Biochemist: The target is an IrrE N-terminal-like domain-containing protein from Lactococcus, with this sequence: MGDNGLDIDEYLIENNIPIIWAPVDYFERGSYIPICDEFPNGAIIVRLGMSSHETRYTKIHETTHISEGAQILELNFSSKHSKNEFIANSAIIREEVPRFIEENENCLEYATAARLCERLSLDYDTYYDIAKEEIEDYVGKNYGVYPHFRLWGW

The starting minibinder is: DDDEGETGAEYLRRLRAKRIKNKIKQALKLTIKSLEQGDYEAAKIYANIAFGMSLTAPGVDKAIPYIRKARDAAKNNDFPSAYSYAKQALEVL

This is the structural model for those sequences.
Amino acid sequence: MGDNGLDIDEYLIENNIPIIWAPVDYFERGSYIPICDEFPNGAIIVRLGMSSHETRYTKIHETTHISEGAQILELNFSSKHSKNEFIANSAIIREEVPRFIEENENCLEYATAARLCERLSLDYDTYYDIAKEEIEDYVGKNYGVYPHFRLWGW
Amino acid sequence: DDDEGETGAEYLRRLRAKRIKNKIKQALKLTIKSLEQGDYEAAKIYANIAFGMSLTAPGVDKAIPYIRKARDAAKNNDFPSAYSYAKQALEVL
Repeated sequence: MGDNGLDIDEYLIENNIPIIWAPVDYFERGSYIPICDEFPNGAIIVRLGMSSHETRYTKIHETTHISEGAQILELNFSSKHSKNEFIANSAIIREEVPRFIEENENCLEYATAARLCERLSLDYDTYYDIAKEEIEDYVGKNYGVYPHFRLWGW
Repeated sequence: DDDEGETGAEYLRRLRAKRIKNKIKQALKLTIKSLEQGDYEAAKIYANIAFGMSLTAPGVDKAIPYIRKARDAAKNNDFPSAYSYAKQALEVL
């Protein structure tokens, strides 16, 4: 009951966010239902059978998704603008990946997240993870083998 | 694969829609599995999860009536109907 820390159960009660306790064979630790007509404050889904620490973390994690969704409607312009810019640039990365890979198909080791970010004039530290994920996803789907990129992070 | 009209933002929405649709399918499959095993309380929970996820998911409108009927049937202990409706929802997803 620390006044300086998040009491997640108190937050859920105060905000009328129901918890749906999923049986142990649920396919993930937690999920959420966004705010909608049948769930006016959303809902979190938390799998049974986890430790109390893991359960607490899962509650916080899924509640954060609901809060972020609700906050999008109320975010100030500069914060909303920064999130929209990240989403838009991530989409640009996805659109460019096929051409980037095909131009380097004879030497996929050069098709790195760093070079993709440089090509698109995107900040490497901000976009590295999404660029890497999109490259790996495209290569896996279209070349039938997930290549060893010694360029991981390079 | 409509290259003419798909922006990066449209691609991200399509990817998220596919991921949500897959979660709805998984919840419906757990509903069916629970019913086959006689775990009726689990079936009620999973049908409710599938329903809740379907309400904000793009591209699943044809399935929503069946998902709703599966949830309602399970809630009312009409498990043969819940099974049938969950199967029908999967057919149109």

Structural biologist: Every structure and effect here is predicted by a model, and no binding has been measured.

Biochemist: The first step mutates the binder with Y11→F and A42→L. What happens?

Structural biologist: Computed binding drops sharply. Y11, in helix 1, originally rests against target R94, and A42, in helix 2, against target P23. One mutation removes a hydroxyl and the other adds bulk, but the variant cannot be placed reliably, so the cause is unclear.

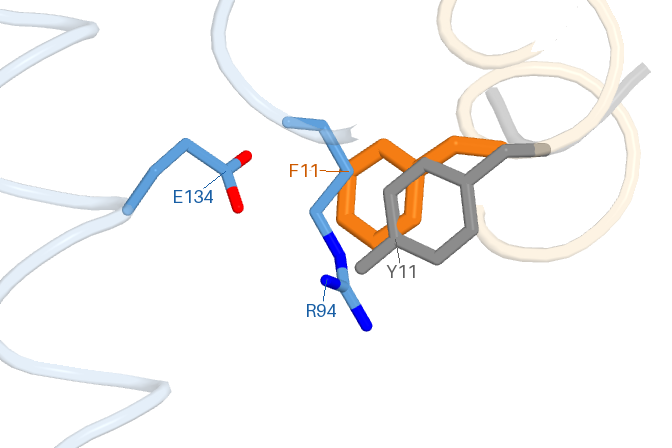
Y11→F near target R94 and E134, with the old side chain gray, the new one orange and target residues blue. These views use one predicted model apiece and draw its polar contacts as dashes; only those that persist from model to model count as bonds in the text.

Biochemist: What about I45→Y with Y46→Q, in helix 2?

Structural biologist: A large predicted loss, with no dependable binding position. In the starting design both residues touch target P23, while Y46 also lies against target Y26 and hydrogen-bonds to its backbone and to target D25. Glutamine probably cannot replace both ring and hydroxyl, though the bulkier Y45 may also interfere.

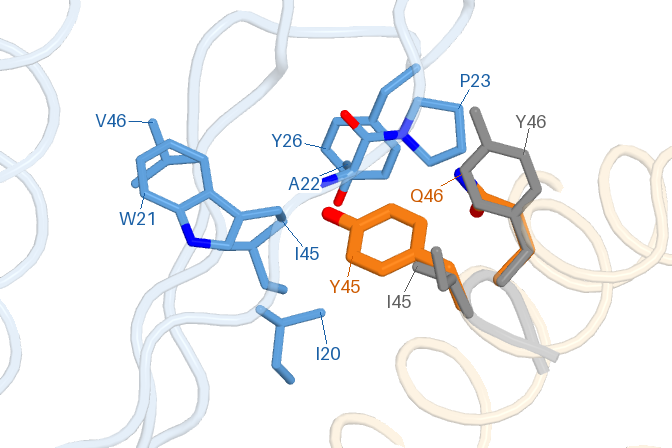
I45→Y and Y46→Q around target P23, Y26 and I45.

Biochemist: And K29→E with L55→Q?

Structural biologist: Computed binding goes up, and this becomes the current lead. Position 29 has no lasting target contact either way. L55 touches target C36 and E38, whereas Q55 keeps only C36, and the binder shifts. A polar amide may suit this acidic loop better than leucine, but the contacts don't establish that.

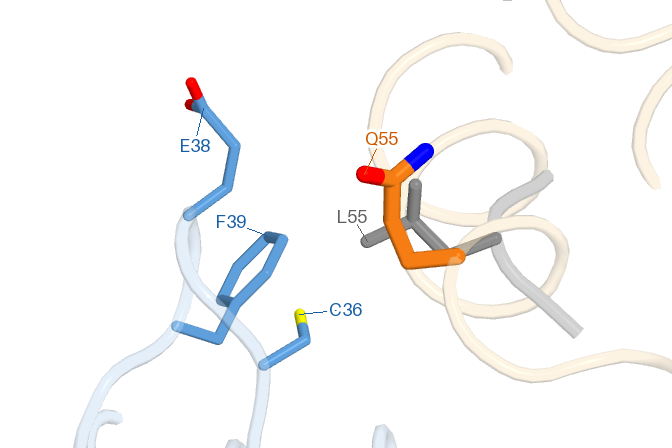
L55→Q beside target C36, E38 and F39.

Biochemist: On that background, what do L12→Q and N48→L do?

Structural biologist: They bring a predicted gain, and both are carried forward. Position 12 makes no stable contact before or after. In helix 2, N48 only grazes target I20 and F39, while L48 settles against I20 on a target strand. That hydrophobic match plausibly outweighs the loss of a salt bridge between binder K33 and target D25.

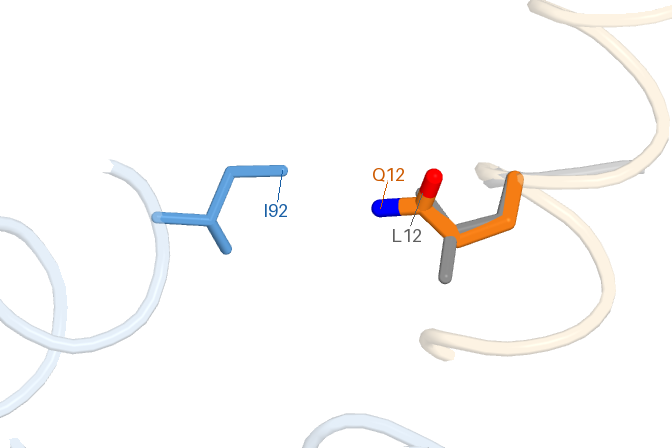
L12→Q with target I92.

Biochemist: How does G52→V with Q55→L fare?

Structural biologist: Computed binding falls a long way. V52 presses against target I33 and F39, which glycine hardly reaches, and residue 55 trades target C36 for E38. Binder F51 also loses its contact with E38. Valine may wedge the helix away, although the return to leucine could contribute.

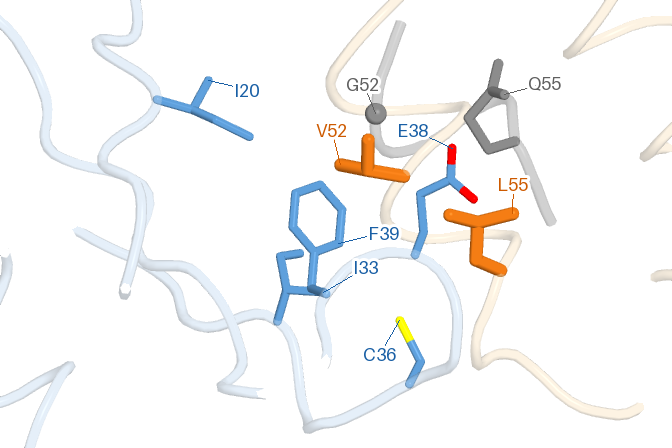
G52→V and Q55→L near target I33, C36, E38 and F39.

Biochemist: What about I20→L and Q26→R in helix 1?

Structural biologist: The prediction hardly moves, so the current lead stays. Binder position 20 remains off the interface, and R26 lies against target F27 as glutamine does. Binder R16 picks up target I72 and the K33 bridge to target D25 returns, without net benefit.

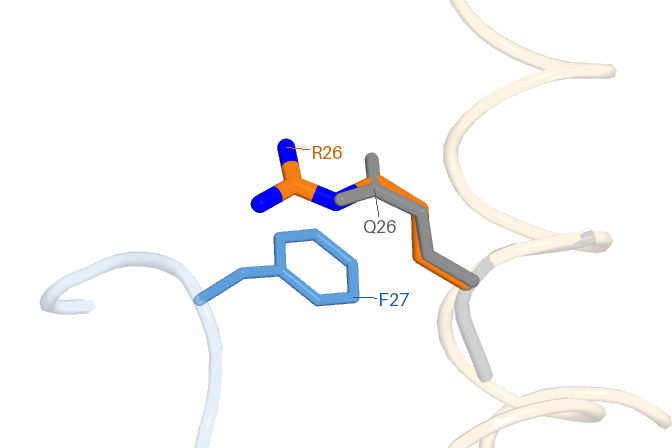
Q26→R beside target F27.

Biochemist: And Q26→M with M53→L?

Structural biologist: Computed binding is essentially unchanged, and neither is kept. Methionine preserves the contact with target F27. L53, like M53, merely brushes target Y26, I33 and I45, so swapping these aliphatic side chains seems to fill the space no better.

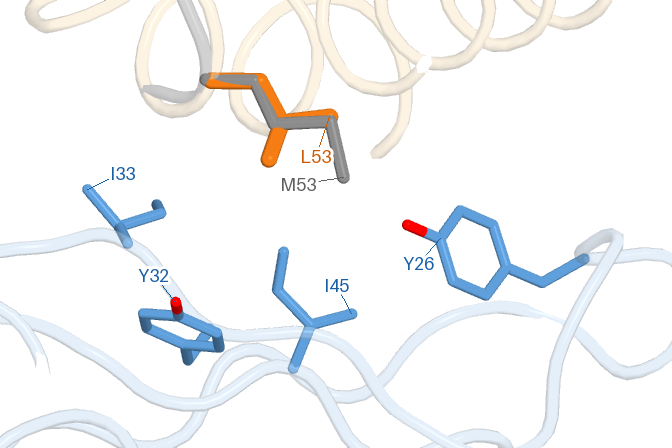
M53→L near target Y26, Y32, I33 and I45.

Biochemist: What comes of Y46→F and I49→L?

Structural biologist: The predicted loss is large, and the model finds no convincing placement. Phenylalanine lacks the hydroxyl that Y46 can use for hydrogen bonding at target D25 and Y26. Leucine branches differently from I49, which nestles among target I20, Y26 and I45. Either seemingly conservative mutation could be responsible.

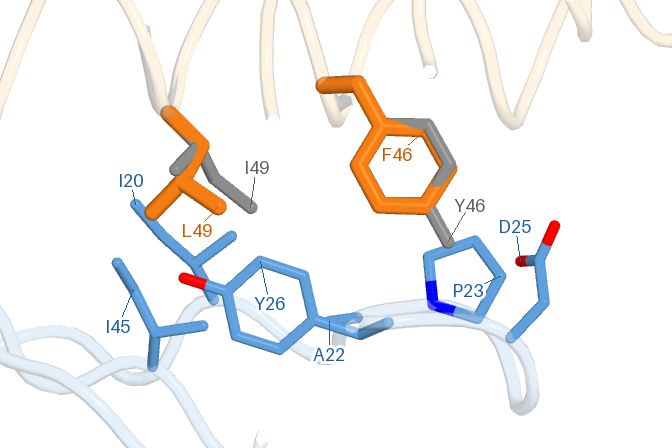
Y46→F and I49→L among target I20, P23, D25, Y26 and I45.

Biochemist: How about L30→I with L48→K?

Structural biologist: Computed binding goes far down, leaving the binder's position uncertain. In the current lead, L30 meets the rings of target Y26 and F27, and L48 covers target I20. Altered branching at the first site or a charge at the second could spoil those hydrophobic contacts.

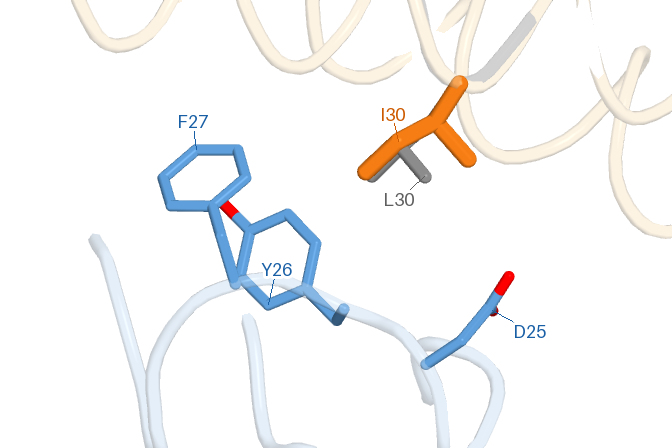
L30→I beside target D25, Y26 and F27.

Biochemist: And K23→Y with Y46→E?

Structural biologist: That is a heavy predicted loss, with no trustworthy complex. K23 normally lies along target F27 and forms a salt bridge with target E28, which tyrosine cannot make. Glutamate at 46 removes the ring and would probably be repelled by target D25.

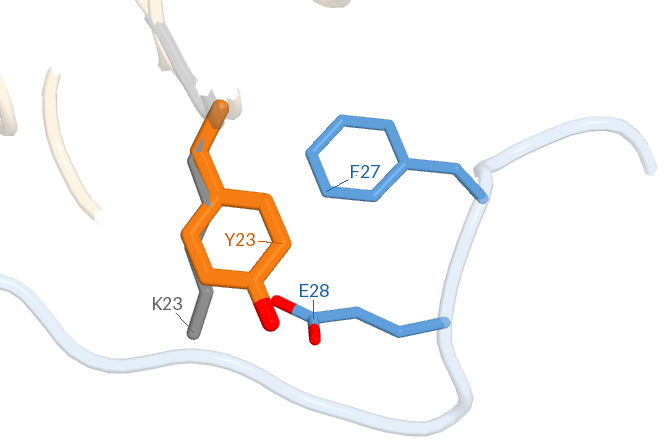
K23→Y next to target F27 and E28.

Biochemist: What do A42→Y and F51→K do?

Structural biologist: Computed binding declines steeply. Y42 makes fuller contact with target P23 than alanine, and K51 replaces packing against target E38 with a salt bridge. Binder A9 also reaches target F77, and Q55 hydrogen-bonds to the E38 backbone. These additions don't explain the loss; perhaps an exposed charge pair cannot replace the ring, or position 42 dislikes bulk.

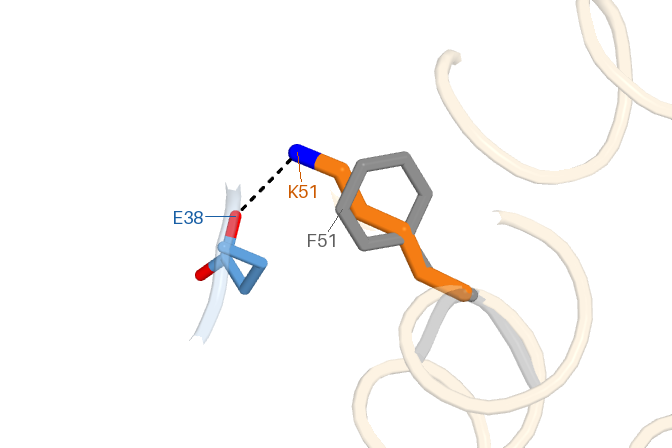
F51→K beside target E38.

Biochemist: What about Y46→A with T56→V?

Structural biologist: A large loss is predicted. A46 loses all of tyrosine's packing and hydrogen bonds, and binder L30 lets go of target F27. V56 sits more firmly on target P34 than threonine, and binder K33 pairs with target D25, but these apparently cannot make up for the missing tyrosine.

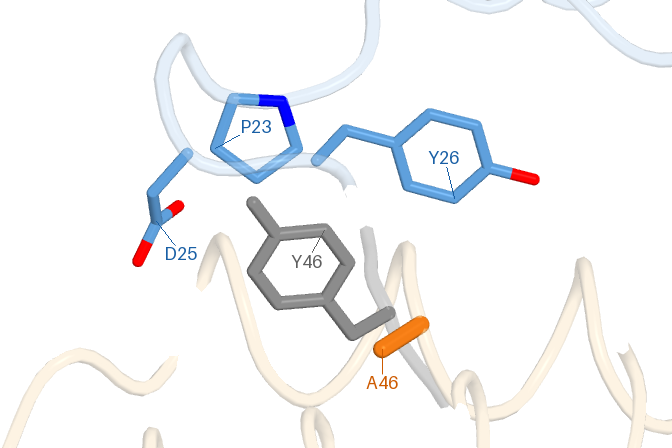
Y46→A near target P23, D25 and Y26.

Biochemist: And L30→R with K33→R?

Structural biologist: Computed binding goes down. R30 keeps target F27 and gains a salt bridge and a backbone hydrogen bond with target D25, but gives up target Y26. R33 loses lysine's light touch on D25, and binder Y46 loses its bond to the Y26 backbone. The new polar contacts seem a poor trade.

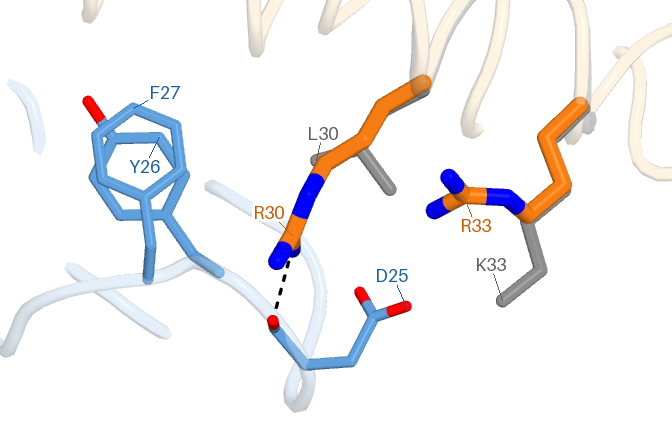
L30→R and K33→R around target D25, Y26 and F27.

Biochemist: How do I49→V and F51→Y turn out?

Structural biologist: They give a predicted loss, and the binder shifts. Valine, one carbon shorter, retains target Y26 and I45 but no longer reaches target I20. Y51 still lies against target E38, so looser packing at 49 is the likelier cause.

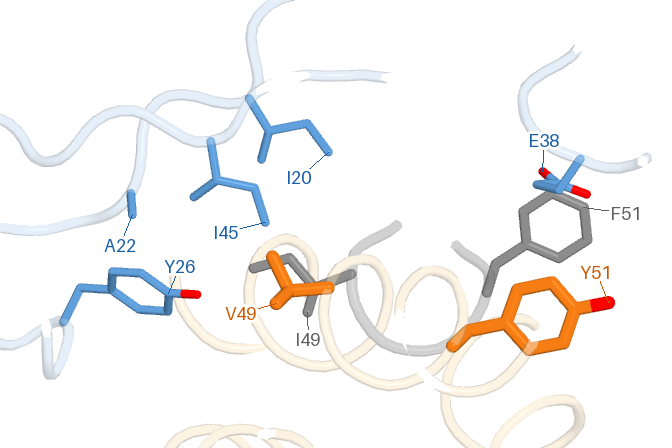
I49→V and F51→Y with target I20, Y26, E38 and I45.

Biochemist: What about K23→M and Q26→Y?

Structural biologist: Computed binding is much lower. Both new side chains still touch target F27, but M23 loses the packing and salt bridge with target E28. Position 26 has tolerated other mutations, which points toward the missing lysine, though a tyrosine there might also fit badly.

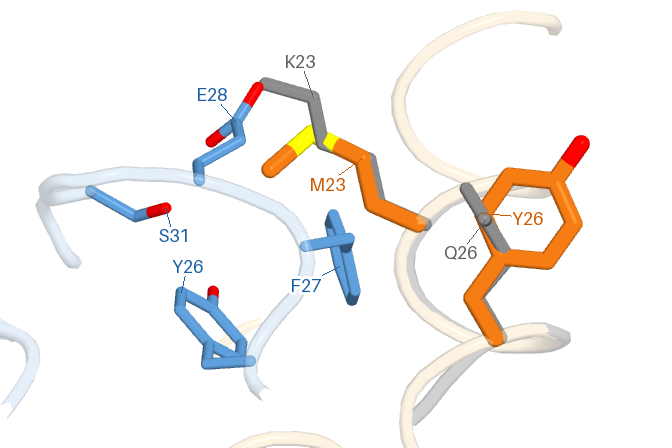
K23→M and Q26→Y near target F27 and E28.

Biochemist: And Y46→T with I49→M?

Structural biologist: The model predicts a large loss. T46 keeps only target P23, while M49 retains isoleucine's partners and adds target A22. The binder moves, gaining contacts with target D25 and I45, but K23 and L30 leave target F27 and the bridge to target E28 breaks. Losing the tyrosine may let helix 1 slip.

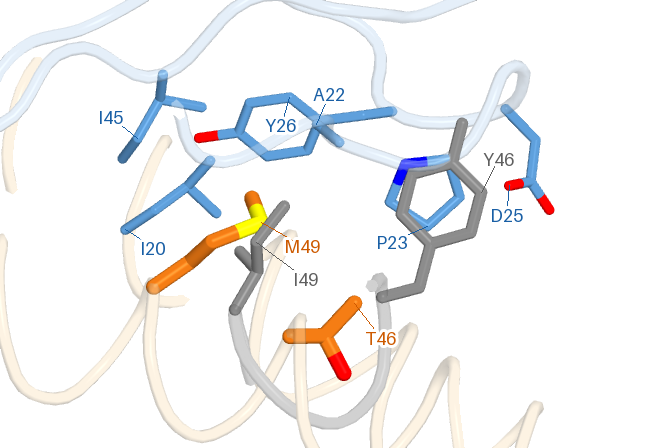
Y46→T and I49→M among target I20, A22, P23, Y26 and I45.

Biochemist: What happens with M53→F and I64→K?

Structural biologist: Computed binding goes up, making this the current lead. F53 rests against target S31 and I45, which methionine only skims. Binder K33 regains its bridge to target D25, and Q55 reaches target F39. Position 64, in helix 3, makes no lasting target contact, so the ring filling spare room is the likely explanation, though it isn't tested alone.

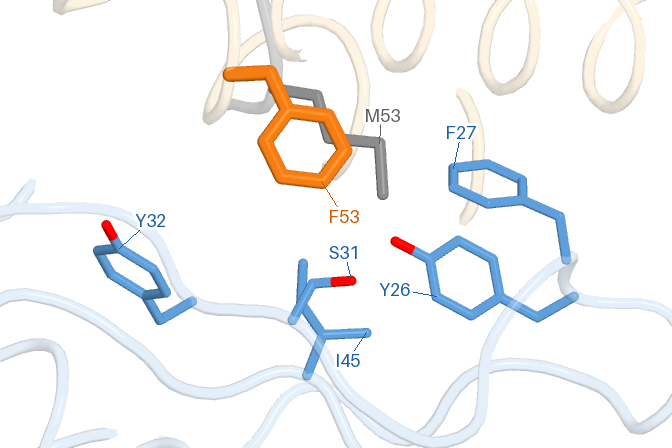
M53→F among target Y26, S31, Y32 and I45.

Biochemist: And Q26→K with S54→A?

Structural biologist: There is no appreciable predicted change, so the current lead stands. Lysine touches target F27 just as glutamine, arginine and methionine do, suggesting that a long, flexible side chain suffices. Position 54 has no consistent target contact either way.

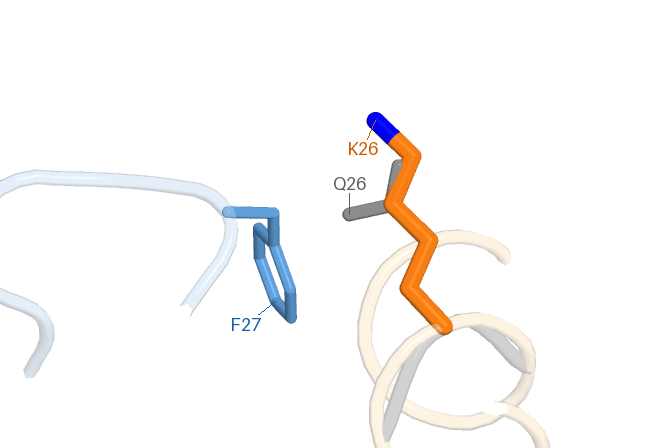
Q26→K beside target F27.

Biochemist: Which design comes out best overall?

Structural biologist: The one carrying L12→Q, K29→E, N48→L, M53→F, L55→Q and I64→K. Its computed binding is far above the start, and its interface is confidently predicted. Its sequence is: DDDEGETGAEYQRRLRAKRIKNKIKQALELTIKSLEQGDYEAAKIYALIAFGFSQTAPGVDKAKPYIRKARDAAKNNDFPSAYSYAKQALEVL

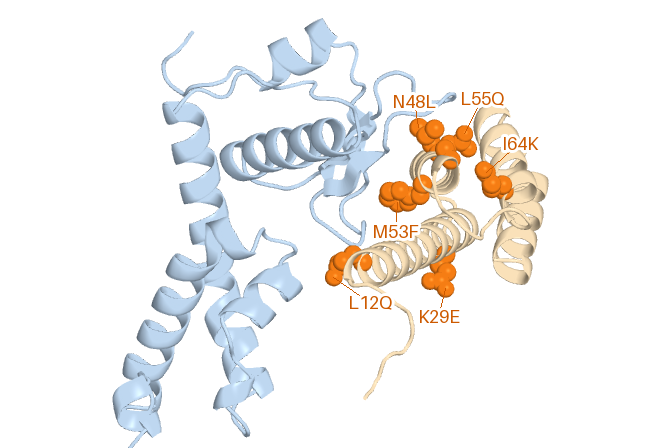
The final complex, with the target pale blue, the binder pale orange and side chains that differ from the start as orange spheres.

Biochemist: So what does this target want from a binder?

Structural biologist: The predictions favor hydrophobic packing on its strands and charge pairing with the neighbouring acidic loop, although paired mutations make each assignment an inference.

In binder helix 2, they favor tyrosine at 46, covering target P23 and Y26 while hydrogen-bonding to D25 and the Y26 backbone. Every variant replacing it suffers a large predicted loss. Around it, binder I45 meets target P23, while L48, I49 and F53 cover the patch formed by target I20, Y26, S31 and I45. Binder F51 and polar Q55 lie against the target loop carrying C36, E38 and F39.

In helix 1, they favor lysine at 23 for target E28 and leucine at 30 for target Y26 and F27. Binder K33 can pair with target D25, though that bridge comes and goes, and position 26 accepts several flexible side chains.

The predictions argue against reshaping binder I49, enlarging A42 or G52, removing the charge at 23, or putting charges in place of L30, L48 or F51. Even a new salt bridge can accompany a predicted loss when it replaces good packing.